# Substitutions in a nanobody against a Bacillota zinc-binding domain

This site on a zinc-binding domain-containing protein from Bacillota poses a mixed chemical problem. Its strands and loops expose hydrophobic side chains beside polar groups, so a binder must bury the former while replacing the hydrogen bonds that the latter make with water. Every structure and binding outcome here comes from computation rather than experiment.

Target: MDKNGVIEFRCKKCGRHFWDYLIQNDDNLVVVQAVCMKCDRCKRTLVLKKYTEGYLISHSKKGVFKL

Starting nanobody: EVQLLESGGGEVQPGGSLRLSCAASGFLISGYQTSWYRQAPGKQREWVSTIGINGKTAYAESVKGRFTISRDNAKNTLYLQMSSLRAEDTAVYYCATFNKKKNRGSTSYLYMYWGQGTLVTVKP

Here is the predicted structure of the unmutated complex.
């Protein structure tokens, strides 16, 4: 997590930036659930299950969460 | 459908102030994070500020103390109050939200929605 409390969402395959998410300091807050996303660079379709803030924080590296 | 429309840009002297507005439609601004980004000529688009659902705000270090993000839920509008403007603040400013696209299937898709932008020019 960077100094601003923001987590960057990026494509695991090509590094394409998707979104900058501001942490609300609620580990149980559901950020996304049961939706799809398409990377506009590598054309991957991603199925996003349930991601809480706590999950994002614990699985991010240097403020970046890769999908 | 989600739409965002920025306004309030213009020319200003160094040290001056401007307030940008972003009118949202197709969703309630109170239910989503909304952000300002900017893009200077020849540079990549950069994050400026975000306001979260609970009202928490964050700012890029380069604008902290000079810019204030806010929203008016009754008007469904996001604002950026800019003060102490500098030449390096010259850019097209965009509002943005990460939101679902309506579709006919059982599956929703997430997209980053952007406005068309509003130009801020800080004169030398």
């Amino acid at each position: 997590m960077d100094k601003n409390g923001v987590i960057e969402f990026r494509c695991k395959k090509c590094g394409r930036h998707f979104w900058d998410y501001l942490i609300q300091n609620d580990d149980n807050l559901v950020v996304v659930q049961a939706v799809c996303m398409k990377c506009d660079r590598c054309k991957r379709t991603l199925v996003l299950k349930k991601y809480t803030e706590g999950y994002l924080i614990s699985h991010s590296k240097k403020g970046v969460f890769k999908l | 459908e989600v739409q965002l429309l920025e306004s309030g840009g213009g020319e200003v002297q160094p040290g001056g102030s401007l307030r940008l507005s972003c009118a949202a439609s197709g969703f309630l601004i109170s239910g989503y994070q909304t952000s300002w980004y900017r893009q200077a000529p020849g540079k990549q688009r950069e994050w400026v500020s975000t306001i979260g659902i609970n009202g928490k705000t964050a700012y890029a270090e380069s604008v902290k103390g000079r810019f204030t993000i806010s929203r008016d839920n009754a008007k469904n509008t996001l604002y950026l109050q800019m003060s102490s403007l500098r030449a390096e603040d010259t850019a097209v400013y965009y509002c943005a939200t990460f939101n679902k696209k309506k579709n006919r299937g059982s599956t929703s898709y997430l997209y980053m929605y952007w406005g068309q932008g509003t130009l801020v020019t800080v004169k030398p």

Numbering is sequential along each chain, with no antibody scheme, and residues are the binder's unless marked as the target's. Initially, CDR1 and CDR2 meet target Y21 to Q24, while CDR3 covers target W19 and runs along target V35 to M37.

## Step 1: S108->G

When S108->G is introduced, the predicted complex is weaker. The backbone hydrogen bond from this CDR3 position to target C36 survives, although N54 loses a bond to target Q24. Glycine's flexibility may make the strand pairing costlier to hold, and serine stays.

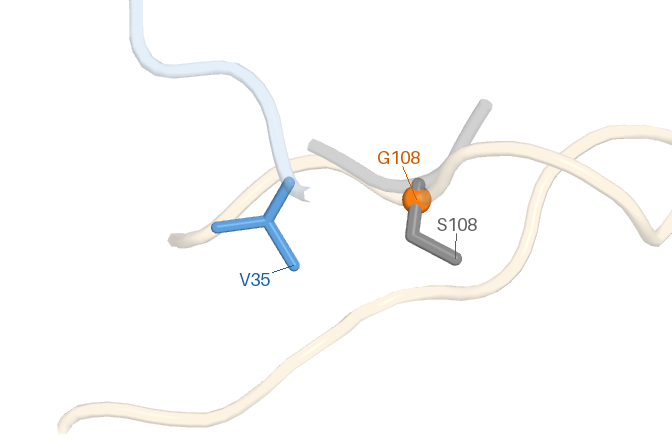
S108->G near target V35, with the old side chain gray, the new residue orange and the target blue. Each close-up shows one of several predicted models, with close polar atoms joined by dashes; the discussion ignores those that don't recur across predictions.

## Step 2: S108->M

Relative to the starting design, S108->M seems to favor complex formation in the model. The backbone bond to target C36 is unchanged, but distant contacts shift. Q33 gains a bond to the backbone of target D20 as Y37 loses its bond to that residue, I53 reaches target L29, and W47 trades target N4 and V6 for target M1. No new local contact explains the gain. M108 is carried forward.

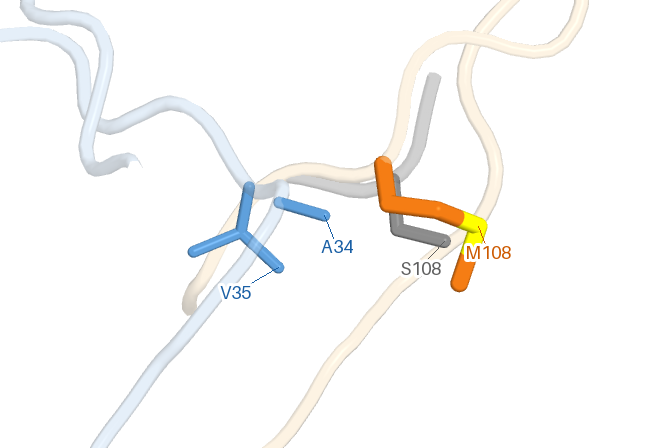
S108->M beside target A34 and V35.

## Step 3: N54->S

Computed scoring places N54->S below the best design so far. In CDR2, asparagine lies against target Q24 and hydrogen-bonds to target D26. Serine bonds to target Q24 but loses both the packing and the aspartate contact, probably for lack of reach. Neighboring I53 also leaves target L29.

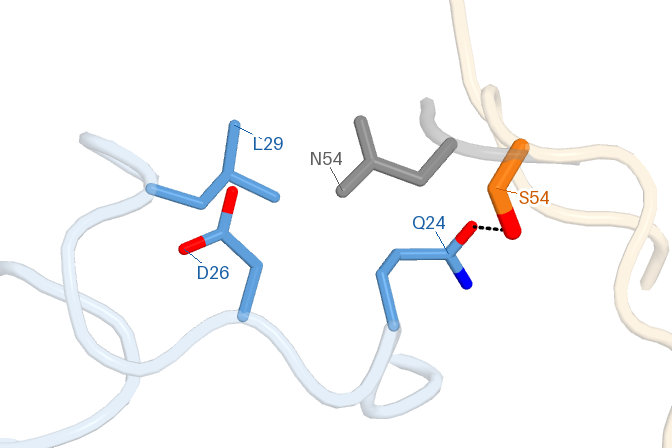
N54->S with target Q24, D26 and L29.

## Step 4: I53->L + N54->E + T107->F

Once I53->L + N54->E + T107->F is introduced, the predicted interaction weakens sharply. The original residues touch target Q24, D26 and L29 from CDR2 and target C36 from CDR3, whereas the variant cannot be placed reliably. Glutamate near target D26 could be repelled, but its effect is not isolated.

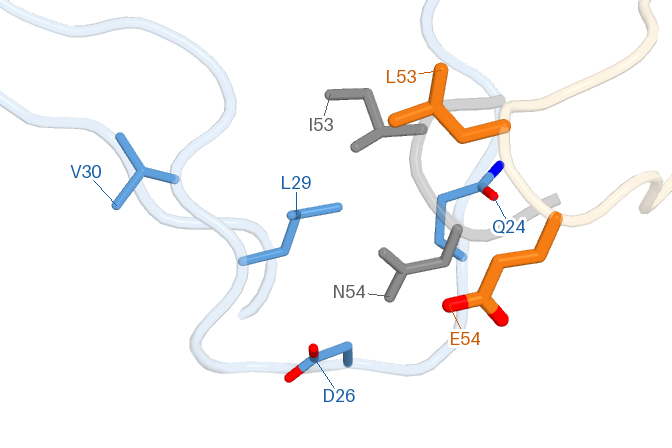
I53->L + N54->E with target Q24, D26, L29 and V30.

## Step 5: G52->K + K56->D + F98->Y

The modelled complex bearing G52->K + K56->D + F98->Y is likely far looser than with the best design so far. No dependable pose emerges. Lysine may crowd the spot where G52 grazes target L22 and Q24, aspartate reverses a charge beside target Q24 and N25, and tyrosine adds a hydroxyl near hydrophobic target W19 and M37. Any of these could contribute.

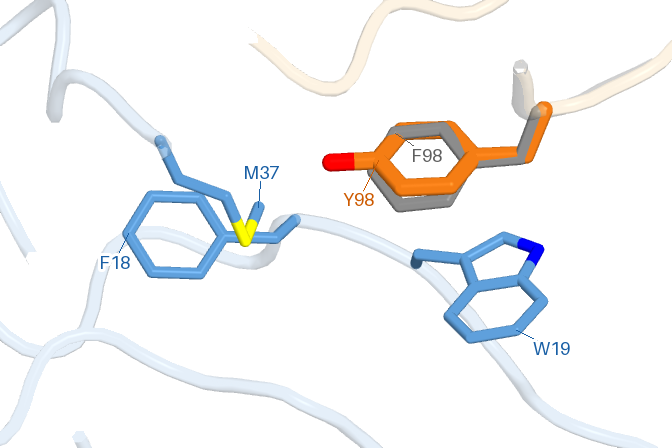
F98->Y overlaid on the earlier pose, with target F18, W19 and M37.

## Step 6: I53->T + F98->M + M108->N

With I53->T + F98->M + M108->N, the predicted complex is tighter. T53 gives up isoleucine's contact with target L29, keeps the backbone bond to target Q24, and adds a side-chain bond to it. M98 retains target W19 but not target M37, and N108 preserves the pairing with target C36.

In the framework, Y37 regains its bond to target D20 and W47 settles against target V6 and D20. Meanwhile, Q33 loses its bond to target D20 and N54 its bond to target D26. A hydroxyl plausibly suits the target glutamine's amide, but credit belongs to the whole set, and all three are carried forward.

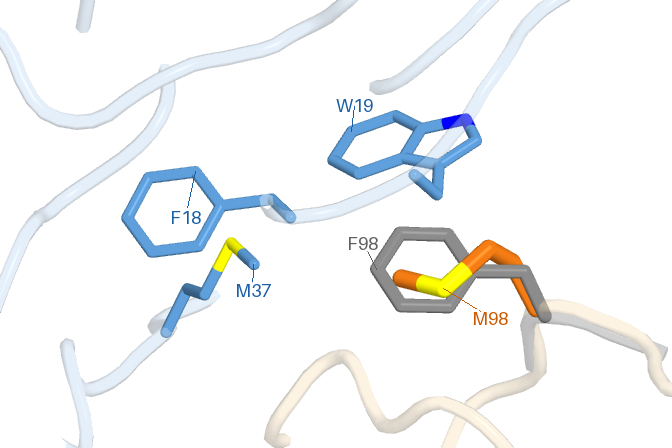
F98->M with target F18, W19 and M37.

## Step 7: N54->G

Relative to the best design so far, N54->G is predicted to strongly disfavor complex formation. Asparagine rests on target Q24 and bonds to it through both backbone and side chain, while glycine hardly reaches it. T53 loses its bonds to target Q24 too, suggesting that N54 holds this stretch of CDR2 in position.

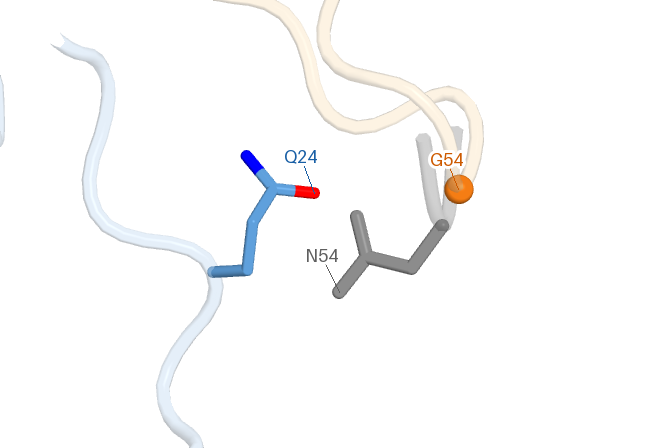
N54->G beside target Q24.

## Step 8: T53->V + N108->R + Y111->N

The calculation puts T53->V + N108->R + Y111->N below the best design so far. Valine resembles threonine in shape but lacks the hydroxyl, so only the backbone bond to target Q24 remains. R108 still pairs with target C36, position 111 makes no lasting contact either way, and W47 slips off target D20. The missing hydroxyl is a reasonable suspect, though unproven.

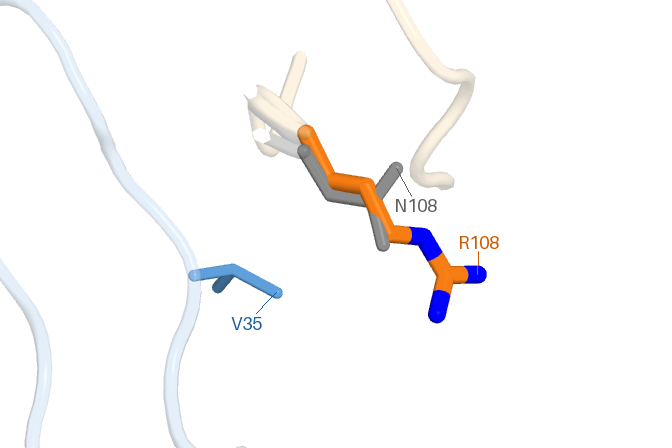
N108->R near target V35.

## Step 9: G52->Q + Y59->N + K100->M

Once G52->Q + Y59->N + K100->M is made, the modelled interaction weakens greatly. Beforehand, G52 skims target L22 and Q24, Y59 brushes target N4, and K100 lies on target V35. Afterwards, the pose is too uncertain to read. As in step 5, position 52 may lack room for a long side chain, but neither step tests that alone.

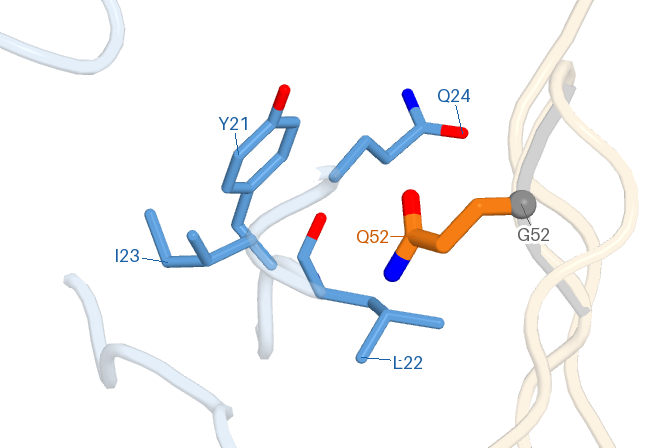
G52->Q overlaid on the earlier pose, with target Y21 to Q24.

## Step 10: T50->F + N54->Y + N108->V

The complex bearing T50->F + N54->Y + N108->V is expected to be much looser than with the best design so far. It has no trustworthy geometry. Aromatic rings may be too bulky where T50 meets target L22 and N54 meets target Q24, and valine's effect on the pairing with target C36 is unknown.

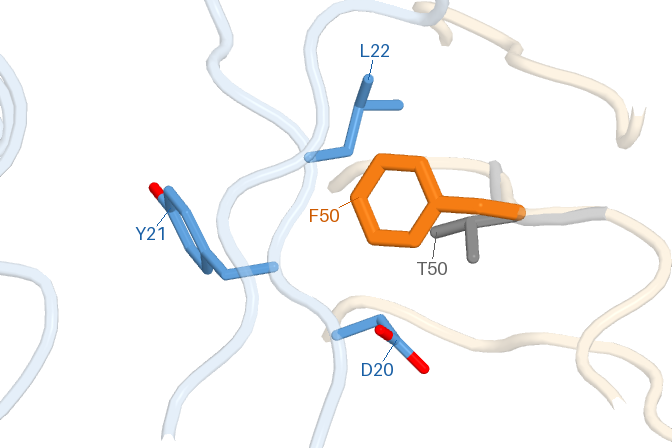
T50->F overlaid on the earlier pose, with target D20, Y21 and L22.

## Step 11: Y109->F

When Y109->F is introduced, the predicted complex is essentially no different. This CDR3 ring still covers target C36 and M37 and now also touches target T45. The hydroxyl appears dispensable, but the added contact brings no clear benefit, so tyrosine stays.

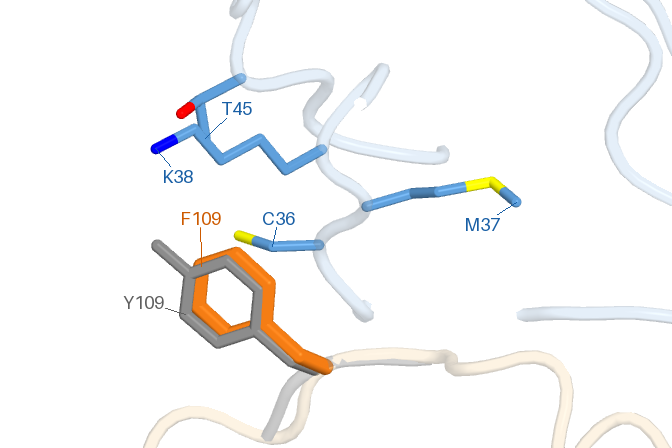
Y109->F with target C36, M37, K38 and T45.

## Step 12: K100->Q + Y109->F + M112->Q

Relative to the best design so far, K100->Q + Y109->F + M112->Q seems to leave modelled complex formation unaffected. Q100 keeps lysine's contact with target V35, and F109 behaves as before. Q112 only grazes target F18 and W19, where methionine lay against the tryptophan. These CDR3 positions look tolerant, although opposing effects could cancel. The set is not kept.

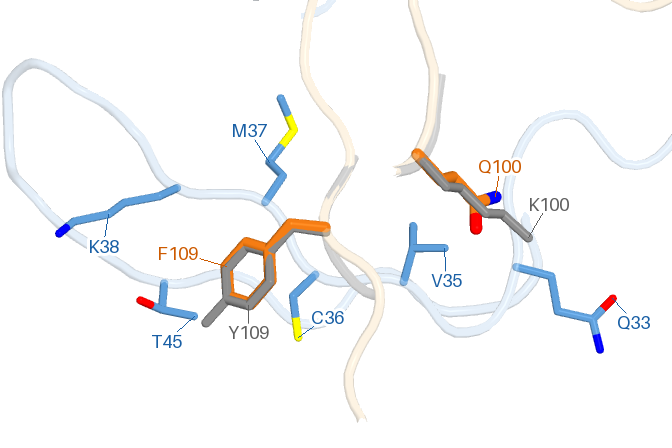
K100->Q + Y109->F with target V35, C36, M37 and T45.

## Step 13: Q33->R + T53->V + T57->S

Prediction places Q33->R + T53->V + T57->S far below the best design so far. In CDR1, Q33 sits against target Y21 and L22 and bonds to the leucine's backbone, an arrangement that a longer, charged arginine may not fit. Valine again removes the hydroxyl that bonds to target Q24, while T57 has only a glancing contact with target L22 to lose. Without a credible pose, the cause remains open.

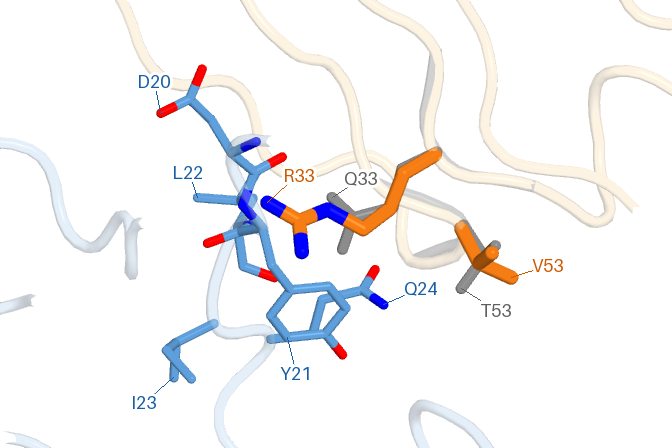
Q33->R + T53->V overlaid on the earlier pose, with target D20 to Q24.

## Step 14: T50->L + Y109->N + L110->I

With T50->L + Y109->N + L110->I in place, the computed interaction weakens severely. The new contacts cannot be assigned. Leucine adds bulk beside target L22, and asparagine removes the ring covering target C36 and M37. Isoleucine moves a branch nearer the backbone where L110 pairs with target C36 and touches target W19 and V35. Each could disturb the fit.

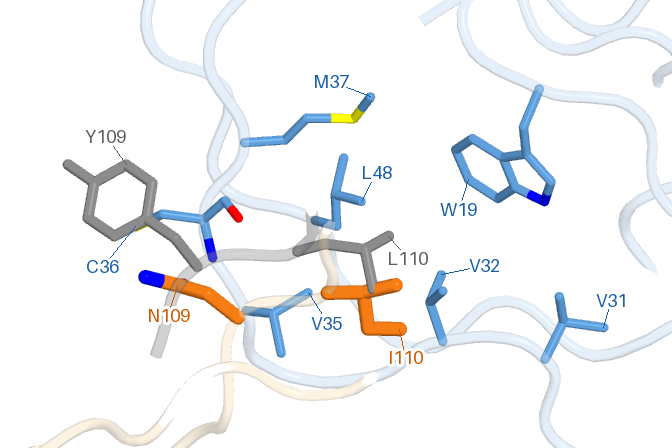
Y109->N + L110->I overlaid on the earlier pose, with target W19, V35, C36 and M37.

## Step 15: N54->M

The predicted complex bearing N54->M is likely far looser than with the best design so far. This substitution alone leaves no reliable pose. Methionine cannot reproduce the amide's bond to the backbone of target Q24. Together with serine and glycine, it suggests that both size and polarity matter here.

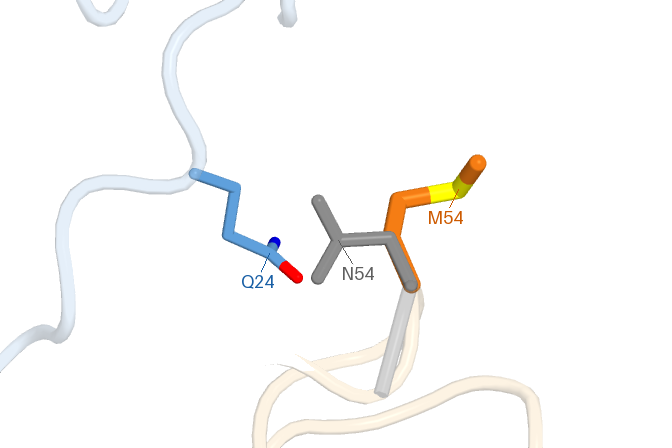
N54->M overlaid on the earlier pose, beside target Q24.

## Step 16: K100->Q

When K100->Q is introduced alone, predicted binding is about the same. Both side chains lean on target V35, presumably through their methylene groups, so the positive charge seems unnecessary. Lysine stays.

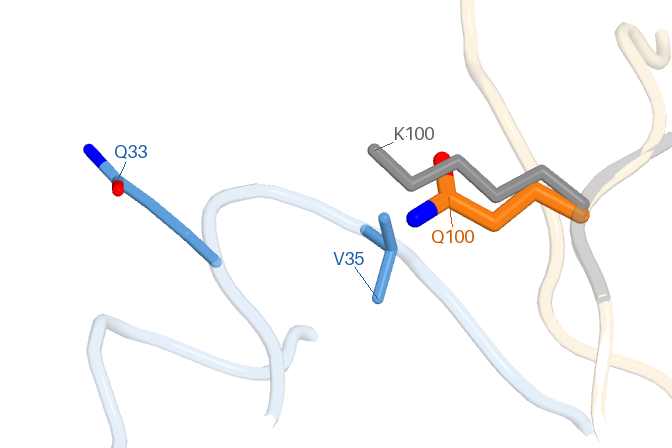
K100->Q with target Q33 and V35.

## Step 17: K56->D + T57->I + A58->D

Relative to the best design so far, K56->D + T57->I + A58->D is predicted to heavily disfavor complex formation. K56 and A58 press against target L22, T57 skims it, and K56 bonds to the backbone of target I23. The variant finds no convincing placement. Burying carboxylates against leucine is probably costly, though isoleucine may also contribute.

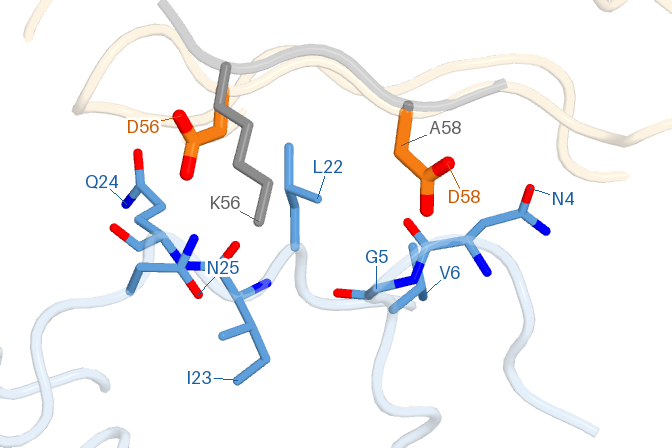
K56->D + A58->D overlaid on the earlier pose, with target V6, L22 and I23.

## The final design: I53->T + F98->M + S108->N

The design from step 6 is the best overall. It is predicted to bind far better than the start, with moderate confidence in its modelled interface.

Final sequence: EVQLLESGGGEVQPGGSLRLSCAASGFLISGYQTSWYRQAPGKQREWVSTIGTNGKTAYAESVKGRFTISRDNAKNTLYLQMSSLRAEDTAVYYCATMNKKKNRGSTNYLYMYWGQGTLVTVKP

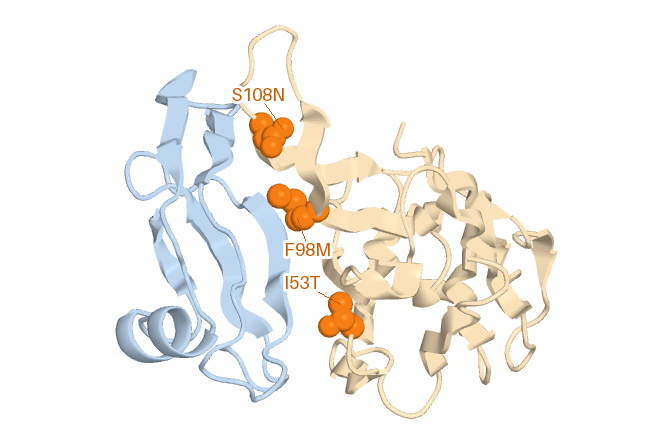
The final complex, with the target pale blue, the binder pale orange and the side chains changed from the start as orange spheres.

## What this target wants from a binder

The predictions favor compact hydrogen-bonding side chains facing target Q24. Asparagine at 54 has the firmest support, since every lone replacement lowers predicted binding. Threonine at 53 is favored too, though only tested in combination.

Around target L22, the favored design keeps Q33, T50, G52, K56 and A58, with framework Y37 and W47 meeting target D20. Combinations that enlarge 50 or 52, put arginine at 33, or put aspartate at 56 or 58 all fare badly in prediction and are best avoided, although individual blame is unresolved.

In CDR3, the models favor backbone pairing from 108 and 110 to target C36, with nonpolar cover from M98, Y109 and L110 over target W19, V35 and M37. Position 108 accepts methionine or asparagine, while glycine is disfavored. Tyrosine and phenylalanine serve about equally at 109, as do lysine and glutamine at 100.